This post follows a nanobody, an antibody domain made of a single chain, as it is edited against a 2Fe-2S iron-sulfur cluster binding domain-containing protein from the Terrabacteria group. Proteins of this family typically hold their iron-sulfur cluster with cysteines. The structures are computed models, and every verdict on binding is a prediction drawn from how the modelled interface scores, not from a measurement.

Target sequence: MAPKAGNDRLYQVVFDLPGGARTIEIGGDEFLLDAARRAGIKLPSLCERGWCCTCAVKVLSGTIDQSASLRYYEEDRRAGFALICTGRPRSDLSLRPGAVEEMRAHRDTSHLPVPRGTRAPHITSLPEQPS

Starting nanobody sequence: QVQLQESGGGLVQAGGSLRLSCAVSGSSISNLDMGWYRQAPGKQREFVASIYNGGRTIYRDSVKGRFTISRDNAKNTVYLQMNSLKPEDTAVYYCNALWRDPYDPDYFELYWGQGTQVTVSS

The predicted pose of the binder on its target:
Amino acid sequence: MAPKAGNDRLYQVVFDLPGGARTIEIGGDEFLLDAARRAGIKLPSLCERGWCCTCAVKVLSGTIDQSASLRYYEEDRRAGFALICTGRPRSDLSLRPGAVEEMRAHRDTSHLPVPRGTRAPHITSLPEQPS
Amino acid sequence: QVQLQESGGGLVQAGGSLRLSCAVSGSSISNLDMGWYRQAPGKQREFVASIYNGGRTIYRDSVKGRFTISRDNAKNTVYLQMNSLKPEDTAVYYCNALWRDPYDPDYFELYWGQGTQVTVSS
């Protein structure tokens, strides 16, 4: 389901980072992770398909469209989590990145799938040379 | 074991086109979520496009309208058609596959190709 906020709507998005908050403008049709990268904000990611939870953030305020995410549950939204690799803003946002372990714990206690296995390198680094 | 082999990279003038291919062995692409990523020197690797095993496609904003991801299940191959290329598209392009265990949704594997160089000259 595509966002209904017009193509040129911009939202103020705060990333609450350990080194201090960063605020950037992000369009309603932009993925949050892509916009953060454009602004030089380095955030965790792996599958970039809205599935593995590596890009999880805690949503401190606002709403995020998760319709592009491969596996995102209503329980995740109610617990205040979002997957930013495939999430698009629907309001001004305040986000705390680095929430993968919190989201995994939430998934476990909610009896939802908790992704457990991968051998791929982190998406933000070059692949290792073959050995 | 799933293996990915990219091809089709090269040197092209700005405004030109290239078609990248990713040949997959060890699994049918109908069971995989396939994607293309790229990494320019000194930059983080970034998402370009994906095609889910159901056929839905997702694109990075900067390539929408210029790049098209597609697949041919009979050839077990995923393609990235790149039109209207710009110097900022210069990067090593990687094919990526996400295998999701159909019997245990908690398990997955990610597979990467070795990459193919795309260079766009002005």

Residues are numbered straight along each chain, so antibody numbering schemes don't apply.

The starting nanobody sits on a surface made mostly of target loops, with several arginines among them. Its CDR1 is close to target R49, where the backbone of D33 forms a hydrogen bond. CDR2 lies along the target's S67 to L70 stretch: Y52 and R56 hydrogen-bond to the backbone there, and I58 packs on F31 and A68. CDR3 covers the most ground. L98 packs on R49, R100 on W51 and L70, and L110 on L46 and C47, while D106 forms a salt bridge with R116 and F108 packs against W51, C52, P115, G117 and T118. From the framework, Y37 reaches C47, E48 and R49, and R60 pairs with target D34.

What happens when S50, a small CDR2 residue near target R49, becomes arginine, S50R? The edit is predicted to be neutral, so the working design keeps its serine. S50 makes almost no contact with R49. R50 packs on it and hydrogen-bonds to the backbone of E48, but it also brings one positive charge close to another, and binder Y52 stops packing on R49. The likely reading is that the new contacts and the charge clash roughly cancel.

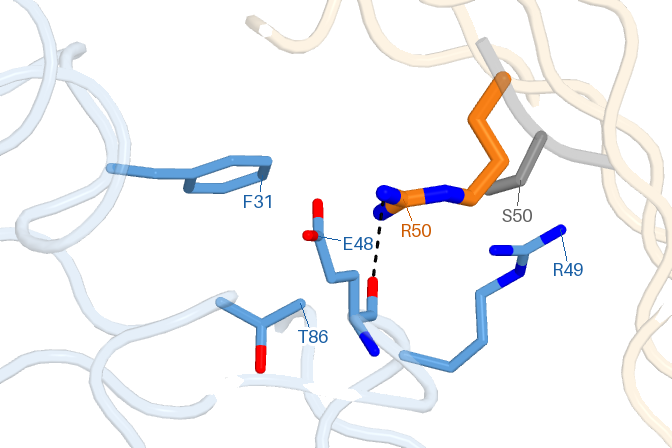
Close-up of S50R, with the old side chain gray, the new one orange and target residues F31, E48, R49 and T86 blue. Only one of the repeated predictions is pictured each time, with dashes for its possible hydrogen bonds; the text follows the consensus of the predictions, so the two can differ.

Can L110, near the end of CDR3, be swapped for a long, charged side chain, L110R? This edit is predicted to impair binding badly, and L110 stays. The leucine packs on target L46 and C47. For the arginine variant the modelling settles on no reliable placement, so there are no new contacts to read. A plausible reason is that a charged group suits this greasy contact poorly.

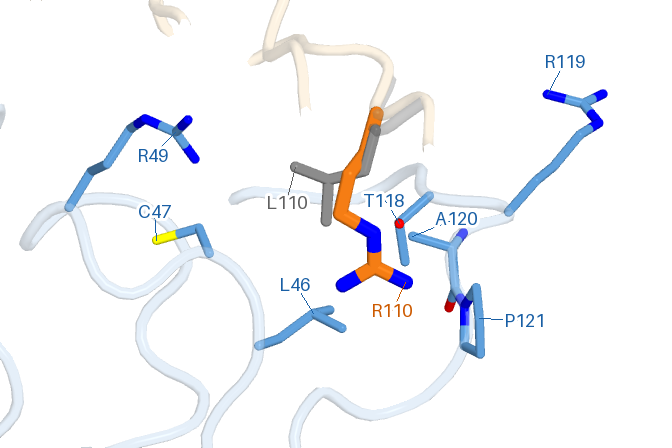
Close-up of L110R, laid onto the earlier design's pose, with target residues L46, C47, R49, T118, R119, A120 and P121.

L98 sits early in CDR3 and packs on target R49. Would an acid do better beside that arginine, as in L98D? Predicted affinity falls sharply, and the working design is unchanged. Opposite charges attract, yet the model gives D98 no dependable position, so a salt bridge can't be claimed. The result suggests that the nonpolar bulk of leucine matters more here than a matching charge.

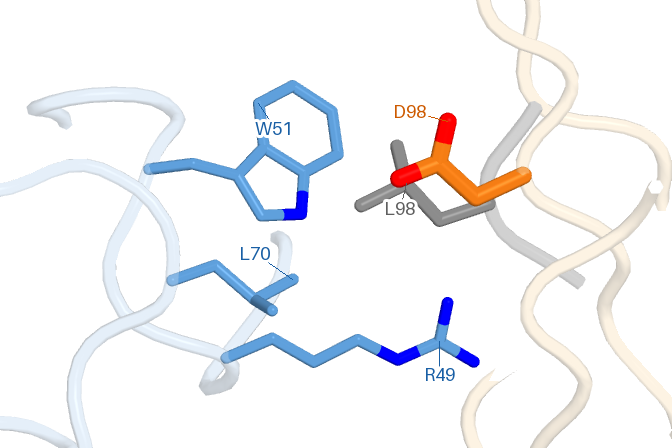
Close-up of L98D, with target residues R49, W51 and L70.

G35 is in CDR1, and with no side chain it hardly meets target R49. What does the largest aromatic residue do there, G35W? Predicted binding is stronger, and W35 is carried forward. The tryptophan packs on R49, and the whole pose shifts. D33 now packs on L70, Q44 hydrogen-bonds to the backbone of D34, and I58 adds packing on S67. In exchange, Y37 no longer packs on E48, Y52 leaves R49, and D106 loses its bond to the backbone of V114. The gain probably comes from the broad aromatic surface now resting against R49, though the shift in pose may contribute.

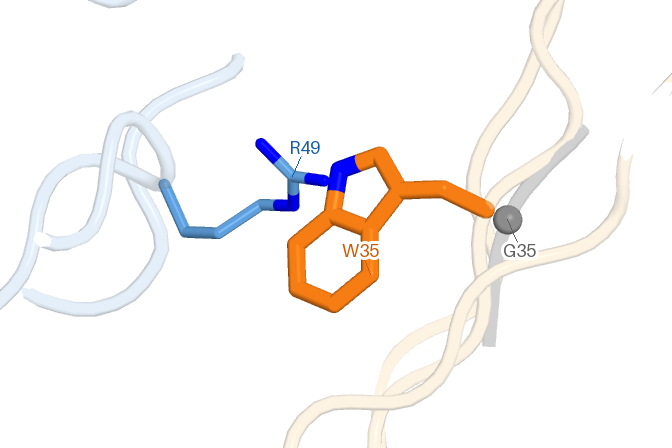
Close-up of G35W, with the old binder laid onto the new pose and target residue R49 drawn.

Back at L98, which in the working design packs on both R49 and L70, what does a positive charge do, L98K? The edit is predicted to be strongly deleterious, and leucine remains. Again the model offers no trustworthy pose. Lysine would set a positive charge near R49, but aspartate, with the opposite charge, does badly too. The shared problem is more likely the loss of a nonpolar side chain.

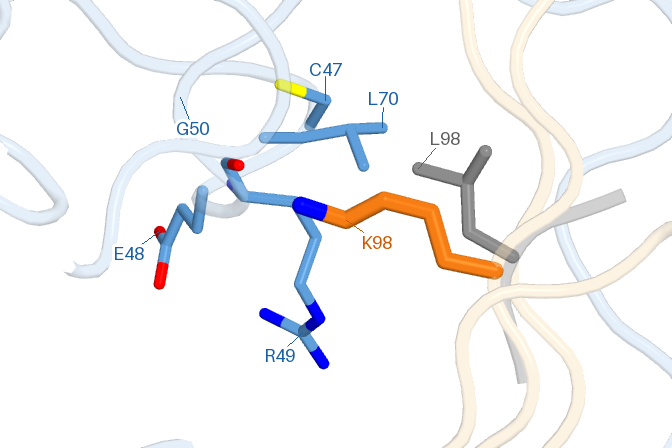
Close-up of L98K, laid onto the earlier design's pose, with target residues C47, E48, R49, G50 and L70.

R56 in CDR2 hydrogen-bonds to the backbone of target S67 and S69. Is another positive side chain enough, R56K? Predicted binding is weaker, and the working design keeps R56. K56 holds the bond to S67 but not the one to S69. Both residues carry a positive charge, so charge alone doesn't account for the drop. Arginine's larger head, with more groups able to hydrogen-bond, probably does.

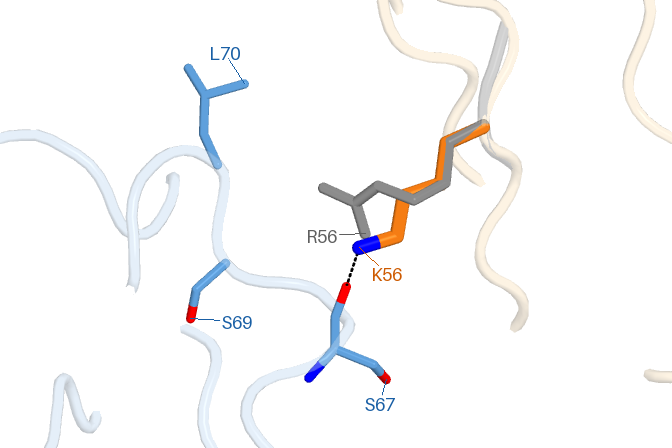
Close-up of R56K, with target residues S67, S69 and L70.

Y59, also in CDR2, uses its backbone to hydrogen-bond to target R88. How does the interface take an acid there, Y59D? The change is predicted to make little difference, and Y59 stays. D59 hardly meets R88, and contacts elsewhere go as well: R45 with L126, D61 with R88, and Y111 with I123. Those losses would suggest a cost, so the contacts don't explain the even result.

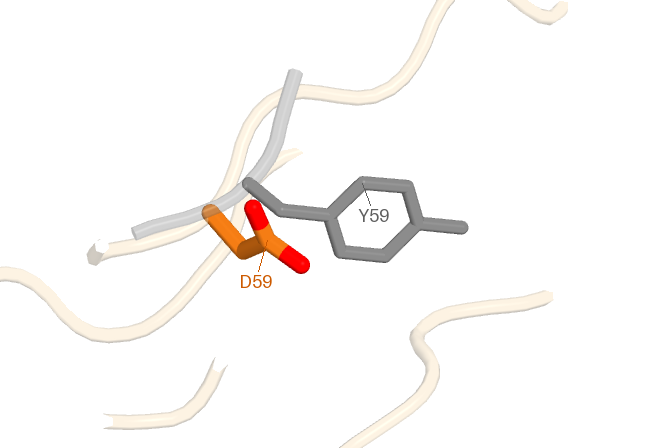
Close-up of Y59D, where no target residue is close enough to be drawn.

F108 is a large CDR3 side chain packed against L46, C47, W51, C52, G117 and T118, and its backbone bonds to G117 and T118. What if the side chain is removed altogether, F108G? The edit is predicted to improve binding, and G108 joins W35 in the working design. The packing goes, along with the backbone bond to T118, but the backbone pairing with G117 survives. Nearby, L98 moves from R49 to W51, and W112 gains packing on I123, while R45 and Y94 both leave L126. On a simple tally this looks like a loss, so the contacts don't explain the gain. One possibility is that the small glycine lets neighbouring residues settle better.

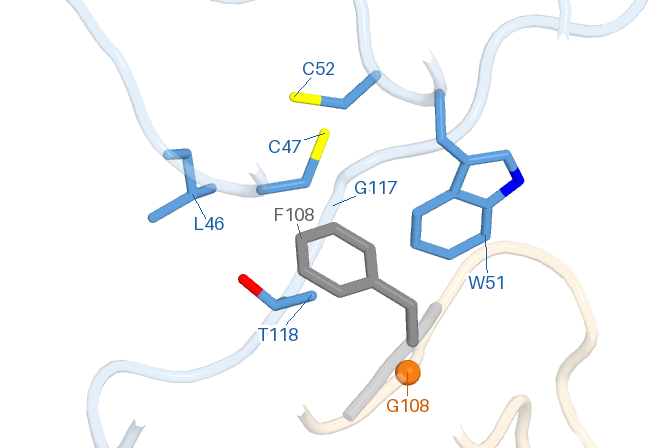
Close-up of F108G, with target residues L46, C47, W51, C52, G117 and T118.

I58 in CDR2 packs on target S67 and A68. Does its close relative leucine serve as well, I58L? Predicted affinity drops by a large margin, and isoleucine stays. L58 packs on the same two residues, yet R56 loses its bond to S69, the backbone of Y59 lets go of R88, and D106 loses its backbone pairing with R116. The two side chains match in size and greasiness and differ in branching, so the spot may be sensitive to shape.

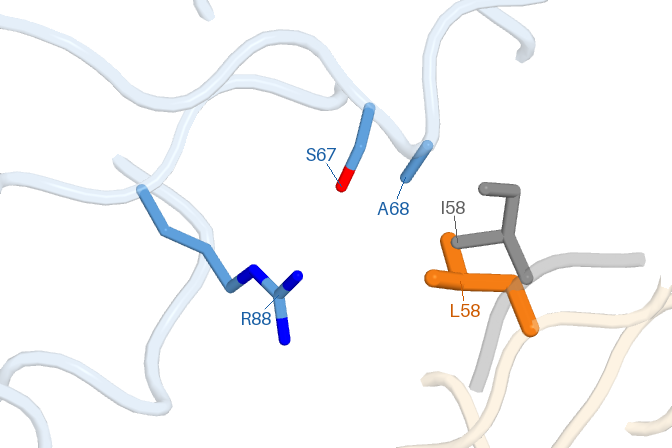
Close-up of I58L, with target residues S67, A68 and R88.

Position 108 is now glycine. How does it take a long, positive side chain, G108R? Binding is predicted to be far weaker, and G108 is kept. R108 packs on W51 but sits close to target R71, another positive charge, and the backbone pairing with G117 is lost. L98 returns to R49, and both L98 and R100 give up W51. Like charges and added bulk are the probable trouble.

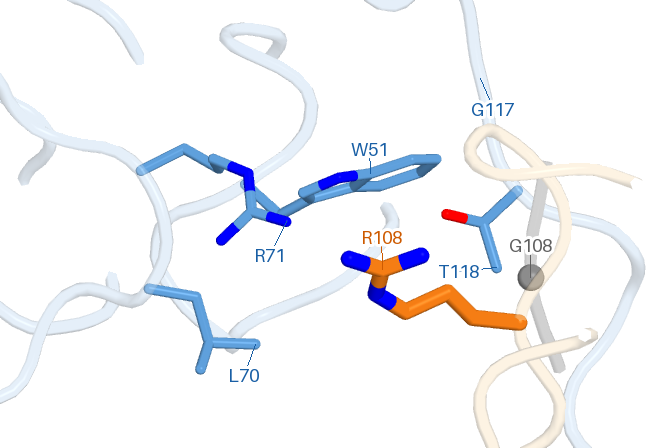
Close-up of G108R, with target residues W51, L70, R71, G117 and T118.

With glycine now at 108, does W35 still matter? The variant W35G tests it by restoring the original residue. It is predicted to impair binding, so the tryptophan stays. G35 barely meets R49, and the pose shifts once more. Y37 trades its packing on R49 for packing on E48, and Q44 loses its bonds to the backbone of D34 and R38, though D33 regains a backbone bond to R49. This fits the idea that the aromatic bulk of W35 is useful against R49.

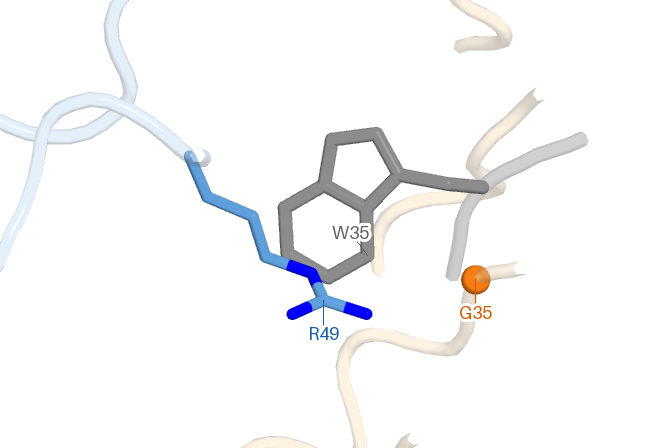
Close-up of W35G, with target residue R49.

Could a ring that also hydrogen-bonds replace R56, as in R56H? The edit is predicted to be severely deleterious, and arginine remains. The model finds no convincing pose for H56, so neither the bond to S67 nor the one to S69 can be counted on. Histidine is shorter than arginine, which may leave it unable to reach both.

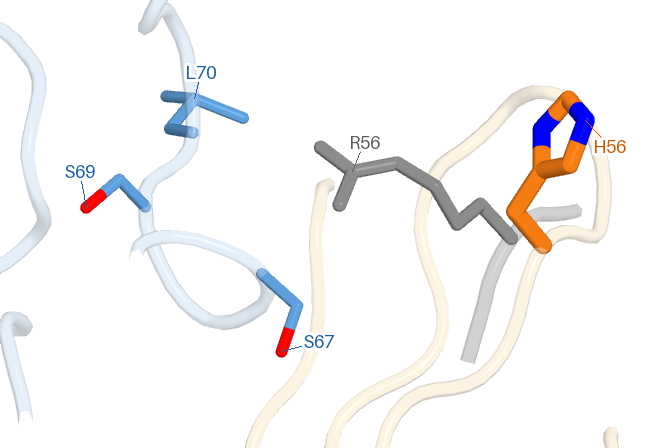
Close-up of R56H, with target residues S67, S69 and L70.

E109 in CDR3 forms a salt bridge with target R119. What is that side chain worth, judged by E109G? Predicted binding is much weaker, and E109 stays. G109 comes only slightly near P121, and the salt bridge is gone. D104 also loses its salt bridge with R116, although D106 gains a bond to the backbone of R116. Losing negative charge opposite an arginine is the likeliest cause.

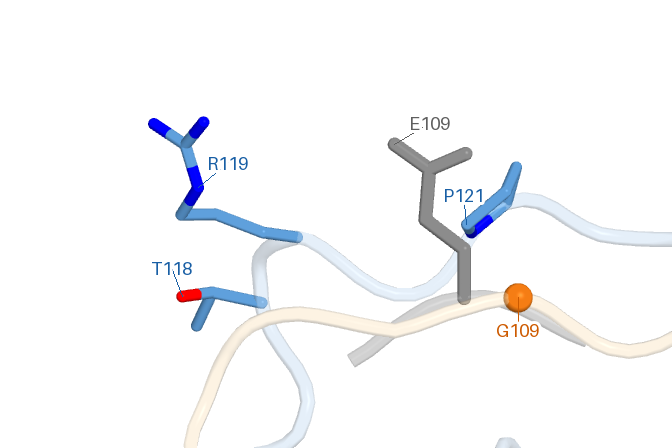
Close-up of E109G, with target residues T118, R119 and P121.

Does a larger, aromatic side chain suit position 58, I58F? It is predicted to impair binding heavily, and I58 is retained. F58 packs on F31, A68 and R88, giving up S67, and the pose shifts. Y37 turns from R49 to E48, and D33 no longer packs on L70. The phenylalanine finds contacts of its own, so its size probably disturbs the fit around it.

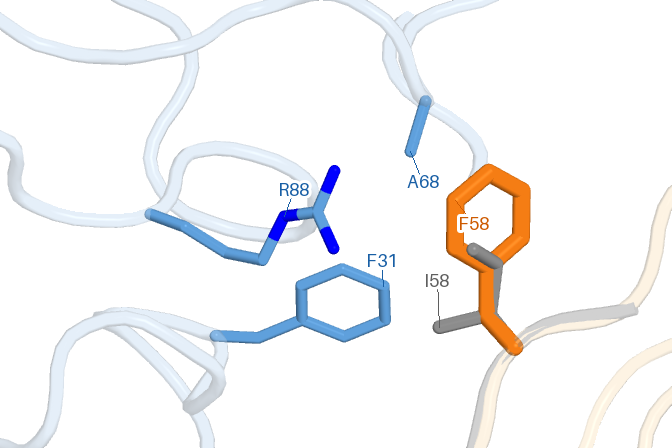
Close-up of I58F, with the old binder laid onto the new pose and target residues F31, A68 and R88.

And a polar side chain at the same place, I58Q? Predicted affinity again falls steeply, leaving isoleucine in the working design. No reliable pose emerges for Q58. Glutamine's polar end is likely a poor substitute for a nonpolar side chain that packs on S67 and A68.

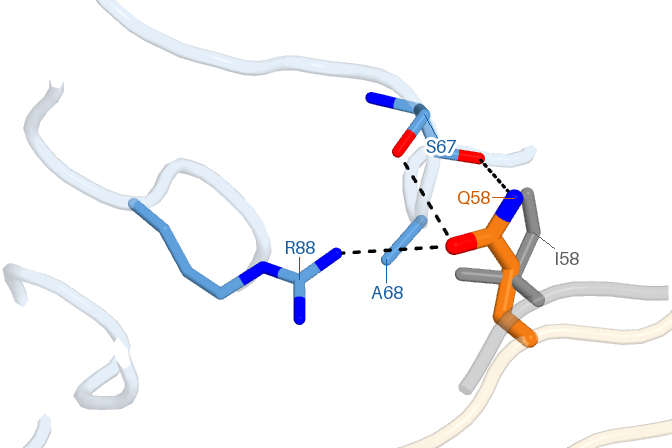
Close-up of I58Q, with target residues S67, A68 and R88.

L98 now packs on W51. Is a nonpolar residue of equal size interchangeable with it, L98I? The variant is predicted to bind less well, and leucine stays. I98 packs on R49 and L70 instead of W51. Q44 loses its bond to the backbone of R38, R56 its bond to S69, and D104 its salt bridge with R116. Since greasiness and size barely change, the side chain's shape probably matters.

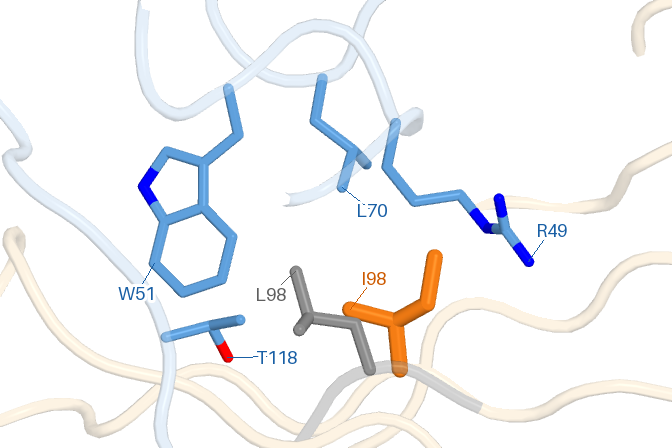
Close-up of L98I, with target residues R49, W51, L70 and T118.

What if R56 becomes a nonpolar residue, R56I? The edit is predicted to be highly deleterious, and R56 is kept. The model gives I56 no dependable position. Its side chain can't hydrogen-bond, so it has no way to replace arginine's bonds to the backbone of S67 and S69.

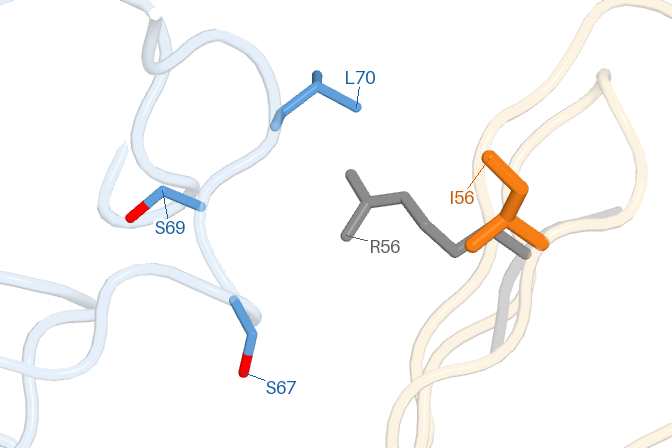
Close-up of R56I, with target residues S67, S69 and L70.

The best design overall is therefore the starting nanobody with two edits, G35W and F108G. It is predicted to bind far better than the start, though its modelled interface earns only moderate confidence.

Final nanobody sequence: QVQLQESGGGLVQAGGSLRLSCAVSGSSISNLDMWWYRQAPGKQREFVASIYNGGRTIYRDSVKGRFTISRDNAKNTVYLQMNSLKPEDTAVYYCNALWRDPYDPDYGELYWGQGTQVTVSS

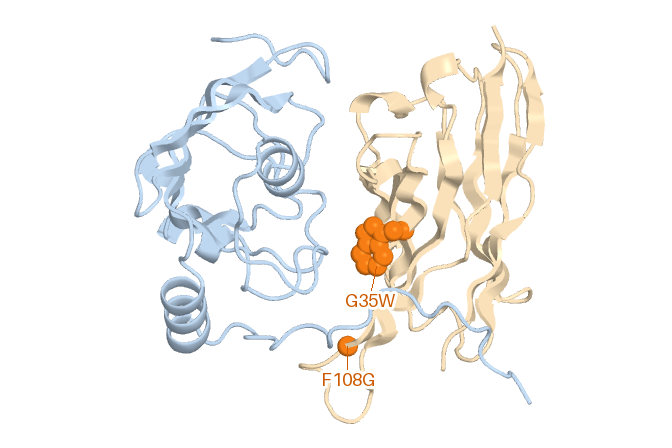
The whole final complex, with the target pale blue, the binder pale orange and the side chains that differ from the start shown as orange spheres.

What does this target want from a binder? The predictions favor a broad aromatic residue at position 35, against target R49: tryptophan helps when added and costs when removed. At 56 they favor arginine, which bonds to the backbone of S67 and S69; lysine is weaker, and histidine and isoleucine are much worse. At 58 they favor isoleucine specifically, since leucine, phenylalanine and glutamine all fail badly.

In CDR3, position 98 wants leucine. Either charge is very harmful there, and even isoleucine costs something. L110 should stay nonpolar rather than become arginine, and E109 should keep its negative charge opposite R119. Position 108 favors glycine over both phenylalanine and arginine, though why it beats phenylalanine remains unclear. Positions 50 and 59 look more tolerant, judging by one edit each.

The main things to avoid are charge at the nonpolar CDR3 contacts, extra positive charge near the target's arginines unless something offsets it, and the assumption that a similar side chain, or one that keeps the same contacts, will do the same job.